Target, a DUF4116 domain-containing protein from Streptobacillus moniliformis (possibly one domain of it): NGGSLEYASDRLKDDEKIVLEAVKRYGWSLKYASDRLKDDKEVVLETIERYGWSLEYASDRLKDDEEIVLEAVKNNSLSLDYASDRLKND

Starting design, a 92-residue minibinder: SIELKLEVFYESAKEFLKRLKERDPELANAIESLKNSFINGEISPDDFEEALEKYVDEIFEKYGDDEELINFAGEAFFNGKVLAKAIKKALQ

The predicted pose of the binder on its target:
Amino acid sequence: NGGSLEYASDRLKDDEKIVLEAVKRYGWSLKYASDRLKDDKEVVLETIERYGWSLEYASDRLKDDEEIVLEAVKNNSLSLDYASDRLKND
Amino acid sequence: SIELKLEVFYESAKEFLKRLKERDPELANAIESLKNSFINGEISPDDFEEALEKYVDEIFEKYGDDEELINFAGEAFFNGKVLAKAIKKALQ
């Protein structure tokens, strides 16, 4: 089911290859990824290009990243609500 | 604006519910009723979010293998949450 990463071990949640495959299929997978991968620009960009609404689960650093936020908003305009305060006002 | 958020939520909910109706019309009707109650102001943003969480769990349990449906649900529920948050803030 769509929550399969949810029940994965901490090691698998921190496995870039596993997580990349999961986020390509299912945007909610980023929620269950390790904090390190939620801060990984490649992983997050791959997710939000398809599922902009997943910006909610990215690290605070990436919520302040102009490229990440622009791509998320192109996919889902309401993603801007989860961007940093700086970018919300831009 | 709340108006834009409402429009985006309404359209994504419509797309999701259209697809859910093909698989589970009773669940689709229940979620549509929840959506209408929220949009019409008949339930609070907090009550809407609580009910939404319960339906999210049910959809994942029943249809977690349906990637298309799950991702339509994800978008609609996200948009609904954003709208609910905006309304709650406006009521303060």

The site is a mostly helical surface rich in aromatic residues. Binder helix 4 runs across it, from the target's Arg25, Tyr26 and Tyr51, past Trp28 and Trp53, to Leu78, Asp81 and Tyr82. Binder helix 3 also rests on Trp28, while Lys5 and Val8 of helix 1 meet the target's Leu78.

All structures and binding effects here are computed by a structure prediction model, not measured. Each trial is compared with the reference, the best design so far. Substitutions are always in the binder.

The first trial is Glu67Trp, near the start of helix 4, where the glutamate lies against the target's Arg25. Predicted binding is essentially unchanged. Tryptophan reaches both Arg25 and Tyr26, but extra surface at this end of the helix seems to add little.

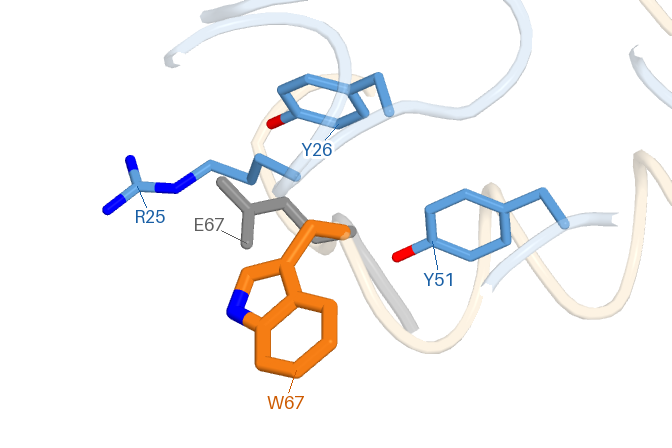
Glu67Trp beside target Arg25, Tyr26 and Tyr51, with the old side chain gray, the new one orange and target residues blue. Only one of the repeated predictions is pictured each time, with dashes for its possible hydrogen bonds; some don't hold up in repeat predictions, and the text doesn't count them.

Glu75Arg reverses the charge of a helix 4 residue resting on the target's Trp53. The design ranks about the same. Arginine rests on that ring too, and small gains elsewhere bring no net benefit. The contact probably relies on the aliphatic stem that both residues share.

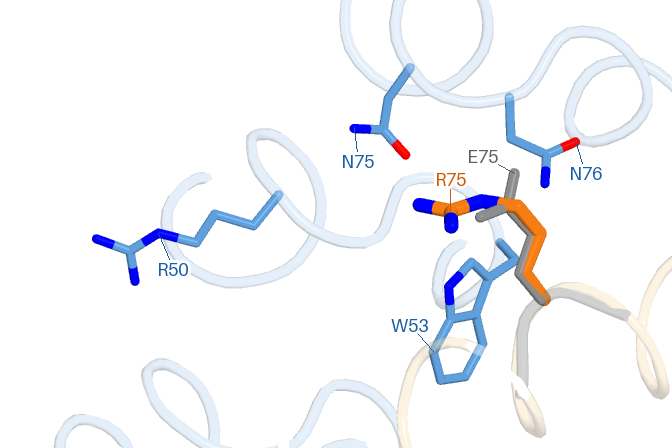
Glu75Arg with target Arg50, Trp53, Asn75 and Asn76.

Asn71Thr + Phe78Tyr alters two helix 4 positions. Asn71 hydrogen-bonds to the target's Tyr51 and the backbone of Arg25 and Gly27, and Phe78 sits among its Trp53, Asn76, Leu78, Ser79 and Tyr82. Computed binding falls sharply, and the binder can no longer be placed reliably. Threonine may be too short for the hydrogen bonds, or the tyrosine hydroxyl may not fit; the trial cannot separate the two.

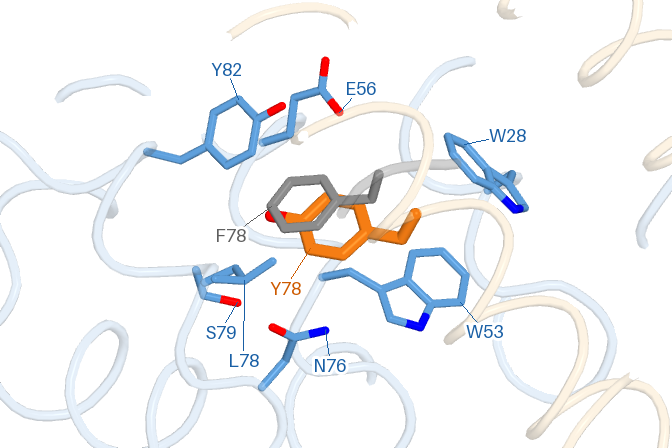
Phe78Tyr with target Trp28, Trp53, Glu56, Asn76, Leu78, Ser79 and Tyr82.

Phe60Tyr + Phe78Tyr adds a hydroxyl to that same ring and to helix 3's Phe60, which contacts the target's Tyr26 and Trp28. The design ranks far worse, again without a dependable pose. Tyr78 is common to both pairs and so is the natural suspect, although it is never tested alone.

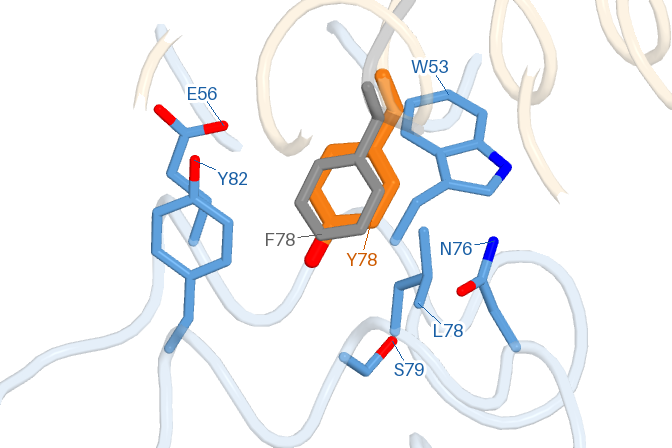
Phe78Tyr with target Trp53, Glu56, Asn76, Leu78, Ser79 and Tyr82.

Phe78Asn puts a small amide in place of the ring lying between the target's Trp53, Leu78 and Tyr82. The modelled interaction gets much weaker. Asparagine hydrogen-bonds to Tyr82 and the Trp53 backbone but gives up Asn76, Leu78 and Ser79. Elsewhere, binder Asp57 comes close to the like-charged target Glu6. The new hydrogen bonds apparently cannot replace a broad, flat ring.

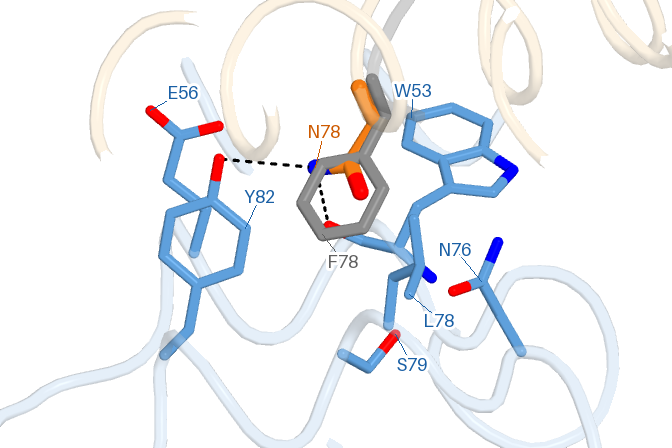
Phe78Asn with target Trp53, Glu56, Asn76, Leu78, Ser79 and Tyr82.

Glu67Thr shortens the side chain next to the target's Arg25. Computed binding stays about level. Threonine touches and hydrogen-bonds to both Arg25 and Tyr26, but such bonds may do little more than replace those made with water.

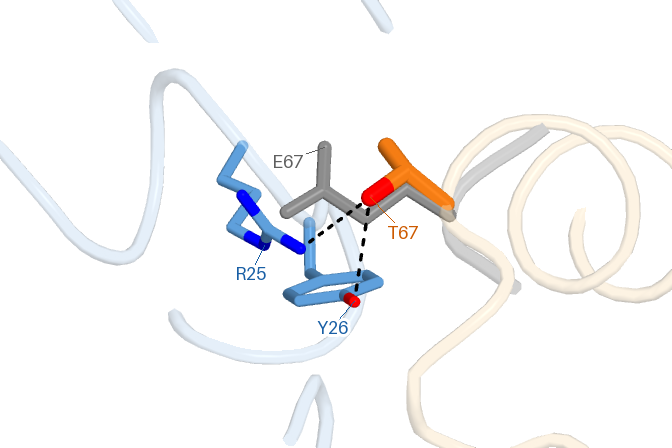
Glu67Thr beside target Arg25 and Tyr26.

Glu50Ala removes a charge from helix 3, at a position with no lasting target contact. No real change in affinity is expected. Alanine makes no steady contact either, consistent with a position outside the interface.

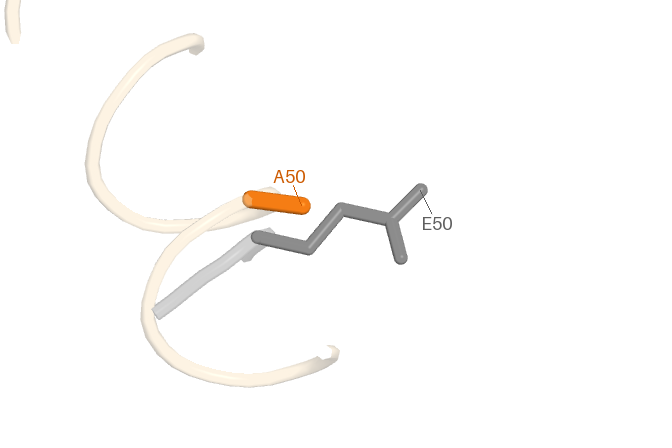
Glu50Ala, with no target residue near enough to be drawn.

Val82Ala trims a helix 4 side chain that fits against the target's Leu78 and Asp81. Predicted binding is greatly reduced. Alanine still touches Leu78 but no longer reaches Asp81, so valine's methyl groups probably fill space that matters.

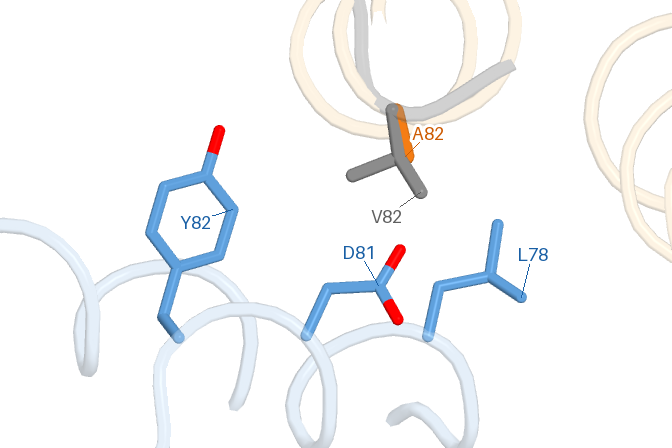
Val82Ala with target Leu78, Asp81 and Tyr82.

Phe78Ile places a branched aliphatic residue where the ring meets the target's Trp53, Tyr82 and their neighbours. It ranks far worse, and the binder's position becomes uncertain. Hydrophobicity alone seems insufficient here, since isoleucine lacks the ring's reach and flat face.

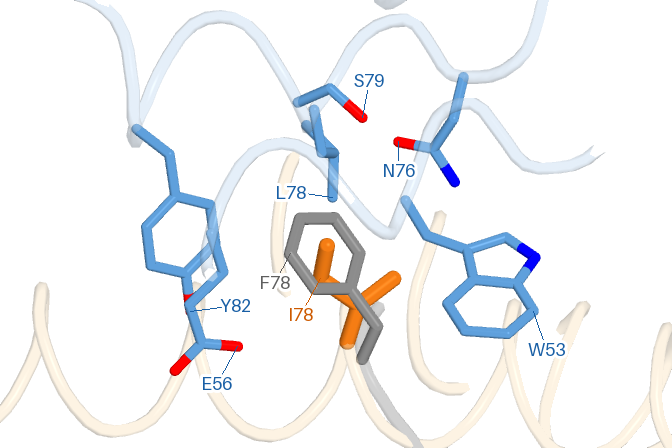
Phe78Ile with target Trp53, Glu56, Asn76, Leu78, Ser79 and Tyr82.

Ile70Val + Lys85Arg acts at both ends of helix 4. Ile70 lies on the target's Tyr26 and Trp28, while Lys85 only grazes its Tyr82. Predicted binding is improved, and this design becomes the reference. Valine keeps both aromatic partners, arginine hydrogen-bonds to Tyr82, and the binder's Gly64 gains a backbone hydrogen bond to Tyr26. Arginine's longer reach or a closer fit around valine could be responsible; neither is tested separately.

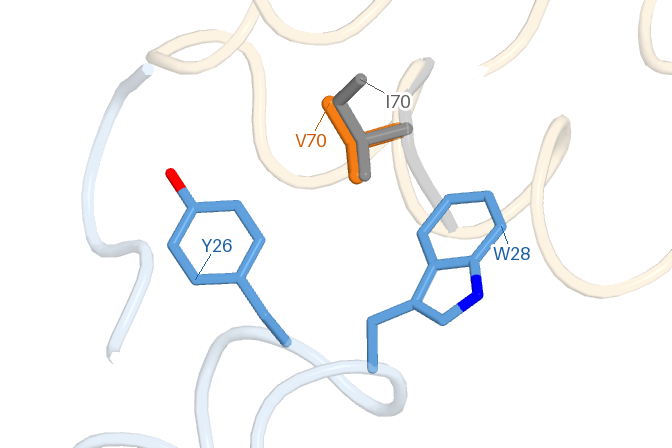
Ile70Val against target Tyr26 and Trp28.

Asn71Asp turns into an acid the amide that bonds to the target's Tyr51 and the backbone of Arg25 and Gly27. Computed binding goes down steeply. Aspartate keeps Tyr51 but loses the backbone bonds. The likely reason is that asparagine can donate hydrogen bonds to backbone carbonyls, whereas a carboxylate can only accept them.

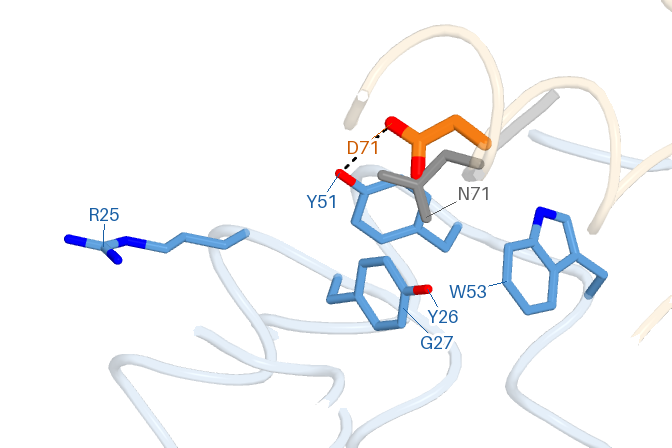
Asn71Asp with target Arg25, Tyr26, Gly27, Tyr51 and Trp53.

Ala73Leu + Asn79Asp changes the middle of helix 4. Ala73 touches the target's Trp28, and Asn79 hydrogen-bonds to its Asn76 and leans on Leu78. The pair is expected to reduce affinity. Leucine hardly meets Trp28 despite its size, aspartate keeps asparagine's contacts, and the binder's Lys5 slips off Leu78. Either the bulk or the new charge could be the cause.

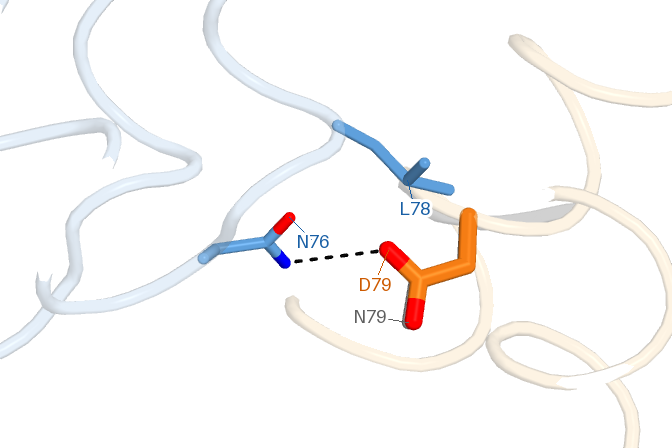
Asn79Asp with target Asn76 and Leu78.

Gly74Phe adds a ring where helix 4 only brushes the target's Trp28 and Trp53. The modelled interaction gets weaker. Phenylalanine does contact both tryptophans, so the contacts alone do not explain the loss. Glycine may let the helix approach more closely.

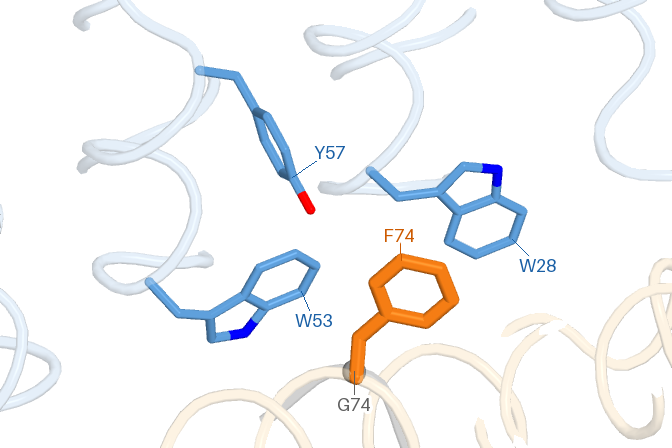
Gly74Phe with target Trp28, Trp53 and Tyr57.

Glu67Pro replaces a glutamate that, in the current reference, touches the target's Arg25 and Tyr26 and forms a salt bridge with Arg25. The design ranks better and takes over as the reference. Proline rests on Tyr26 without the salt bridge, and the binder's Glu75 gains a hydrogen bond to target Asn76. Since added contacts from tryptophan and threonine made no difference, the benefit may come from the backbone: proline suits the first turn of a helix and could stiffen it.

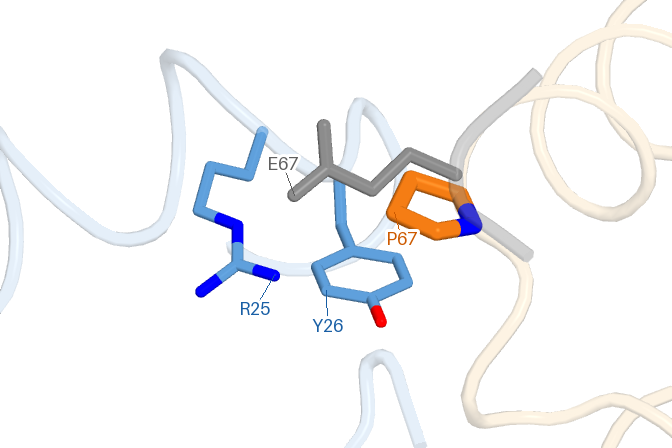
Glu67Pro beside target Arg25 and Tyr26.

Glu75Arg is tried again, now that the glutamate both lies on the target's Trp53 and bonds to Asn76. Predicted binding is about the same. Arginine touches both residues without the hydrogen bond, again suggesting that charge matters little here.

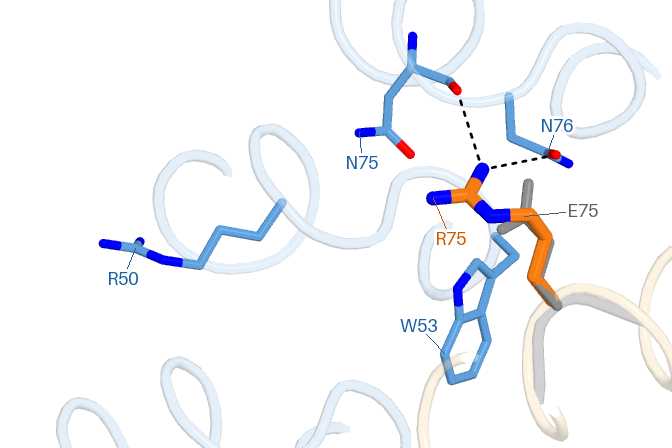
Glu75Arg in the updated reference, with target Arg50, Trp53, Asn75 and Asn76.

Val82Lys puts a long, charged side chain in place of the valine against the target's Leu78 and Asp81. It is expected to reduce affinity greatly. Lysine forms a salt bridge with Asp81 and reaches Tyr82, but the binder's Phe78 loses target Asn76 and Ser79, and its Lys81 loses a salt bridge to Glu56. Together with the alanine result, this suggests a snug space in which a longer residue disturbs its neighbours.

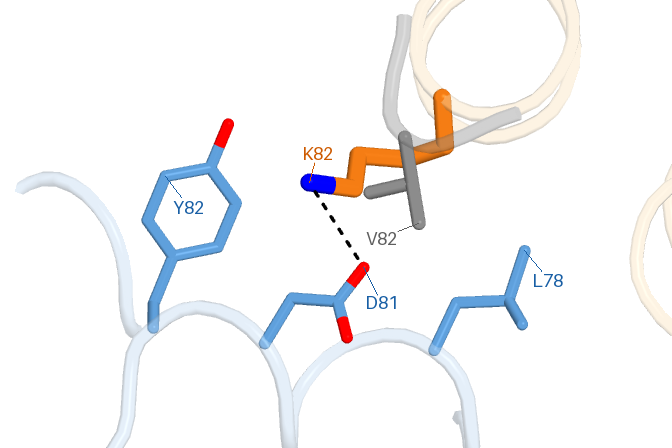
Val82Lys with target Leu78, Asp81 and Tyr82.

Phe60Arg changes the helix 3 ring that now touches the target's Asn1 and Trp28. Computed binding goes up, making this the new reference. Arginine stays on Trp28, forms a salt bridge with Glu6, and both touches and hydrogen-bonds to Tyr32. It probably suits this patch because it can lie along aromatic rings while carrying a positive charge to a nearby acid.

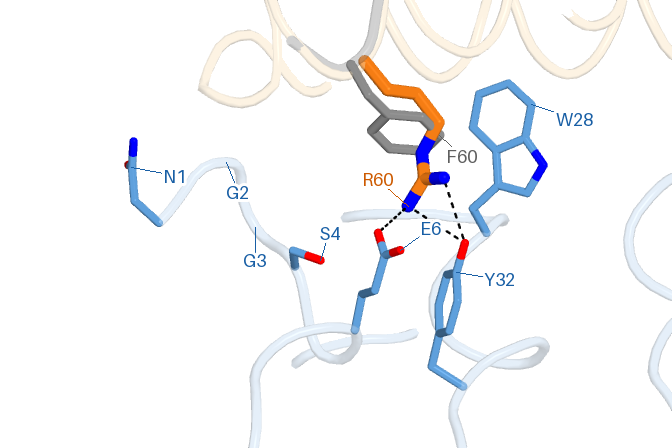
Phe60Arg with target Asn1, Ser4, Glu6, Trp28 and Tyr32.

Phe72Lys + Phe78His changes two helix 4 rings. Phe72 has no steady target contact, while Phe78 sits against the target's Trp53, Leu78, Ser79 and Tyr82. The modelled interaction holds about steady, and the reference stays. Lys72 also remains off the interface. Histidine keeps Trp53 and Tyr82, trades Leu78 and Ser79 for Trp28 and Tyr57, and hydrogen-bonds to Glu56 and Tyr57, while binder Arg85 loses its bond to Tyr82. A compact polar ring thus seems tolerable, at least alongside Lys72.

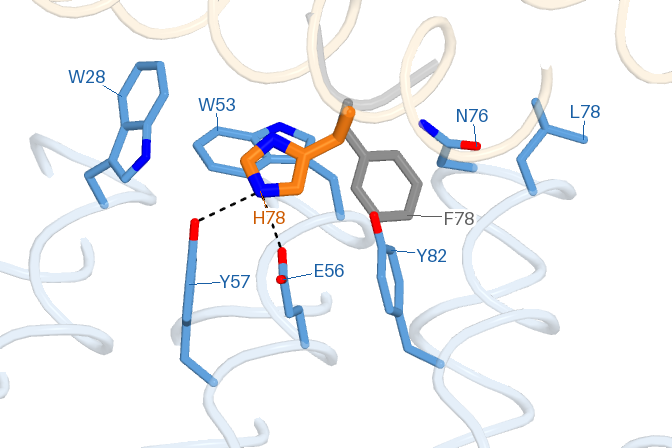
Phe78His with target Trp28, Trp53, Glu56, Tyr57, Asn76, Leu78 and Tyr82.

The best design carries Phe60Arg + Glu67Pro + Ile70Val + Lys85Arg. It ranks far better than the start, and its interface is predicted with confidence.

Final design: SIELKLEVFYESAKEFLKRLKERDPELANAIESLKNSFINGEISPDDFEEALEKYVDEIREKYGDDPELVNFAGEAFFNGKVLARAIKKALQ

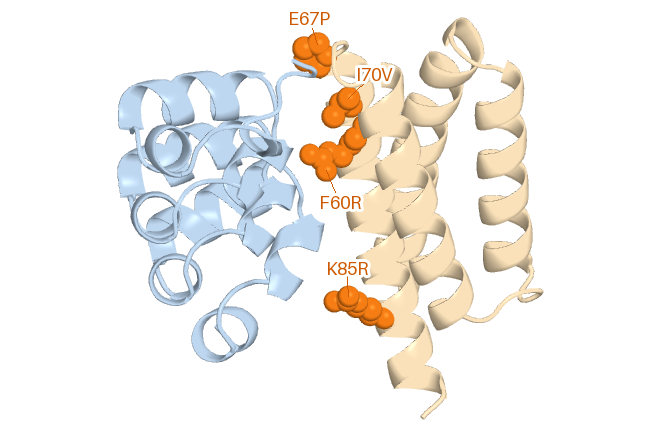
The final complex, with the target pale blue, the binder pale orange and side chains that differ from the start as orange spheres.

The predictions favor a binder whose helix 4 is anchored by Asn71, Phe78 and Val82. Position 71 calls for an amide that can bond to the target's backbone at Arg25 and Gly27. Position 78 calls for a flat ring between the target's Trp53 and Tyr82, with histidine a possible alternative. Position 82 calls for a compact hydrophobic side chain against its Leu78 and Asp81.

Around that core, they favor arginine at 60 facing the target's Glu6, Trp28 and Tyr32, proline at 67, and Val70 together with Arg85. Position 75 accepts either charge, and position 50 tolerates alanine. They disfavor aspartate at 71, bulk at 74, alanine or lysine at 82, Leu73 with Asp79, and asparagine, isoleucine or probably tyrosine at 78. Added contacts and salt bridges are not enough in these models when they come at the expense of the core's fit.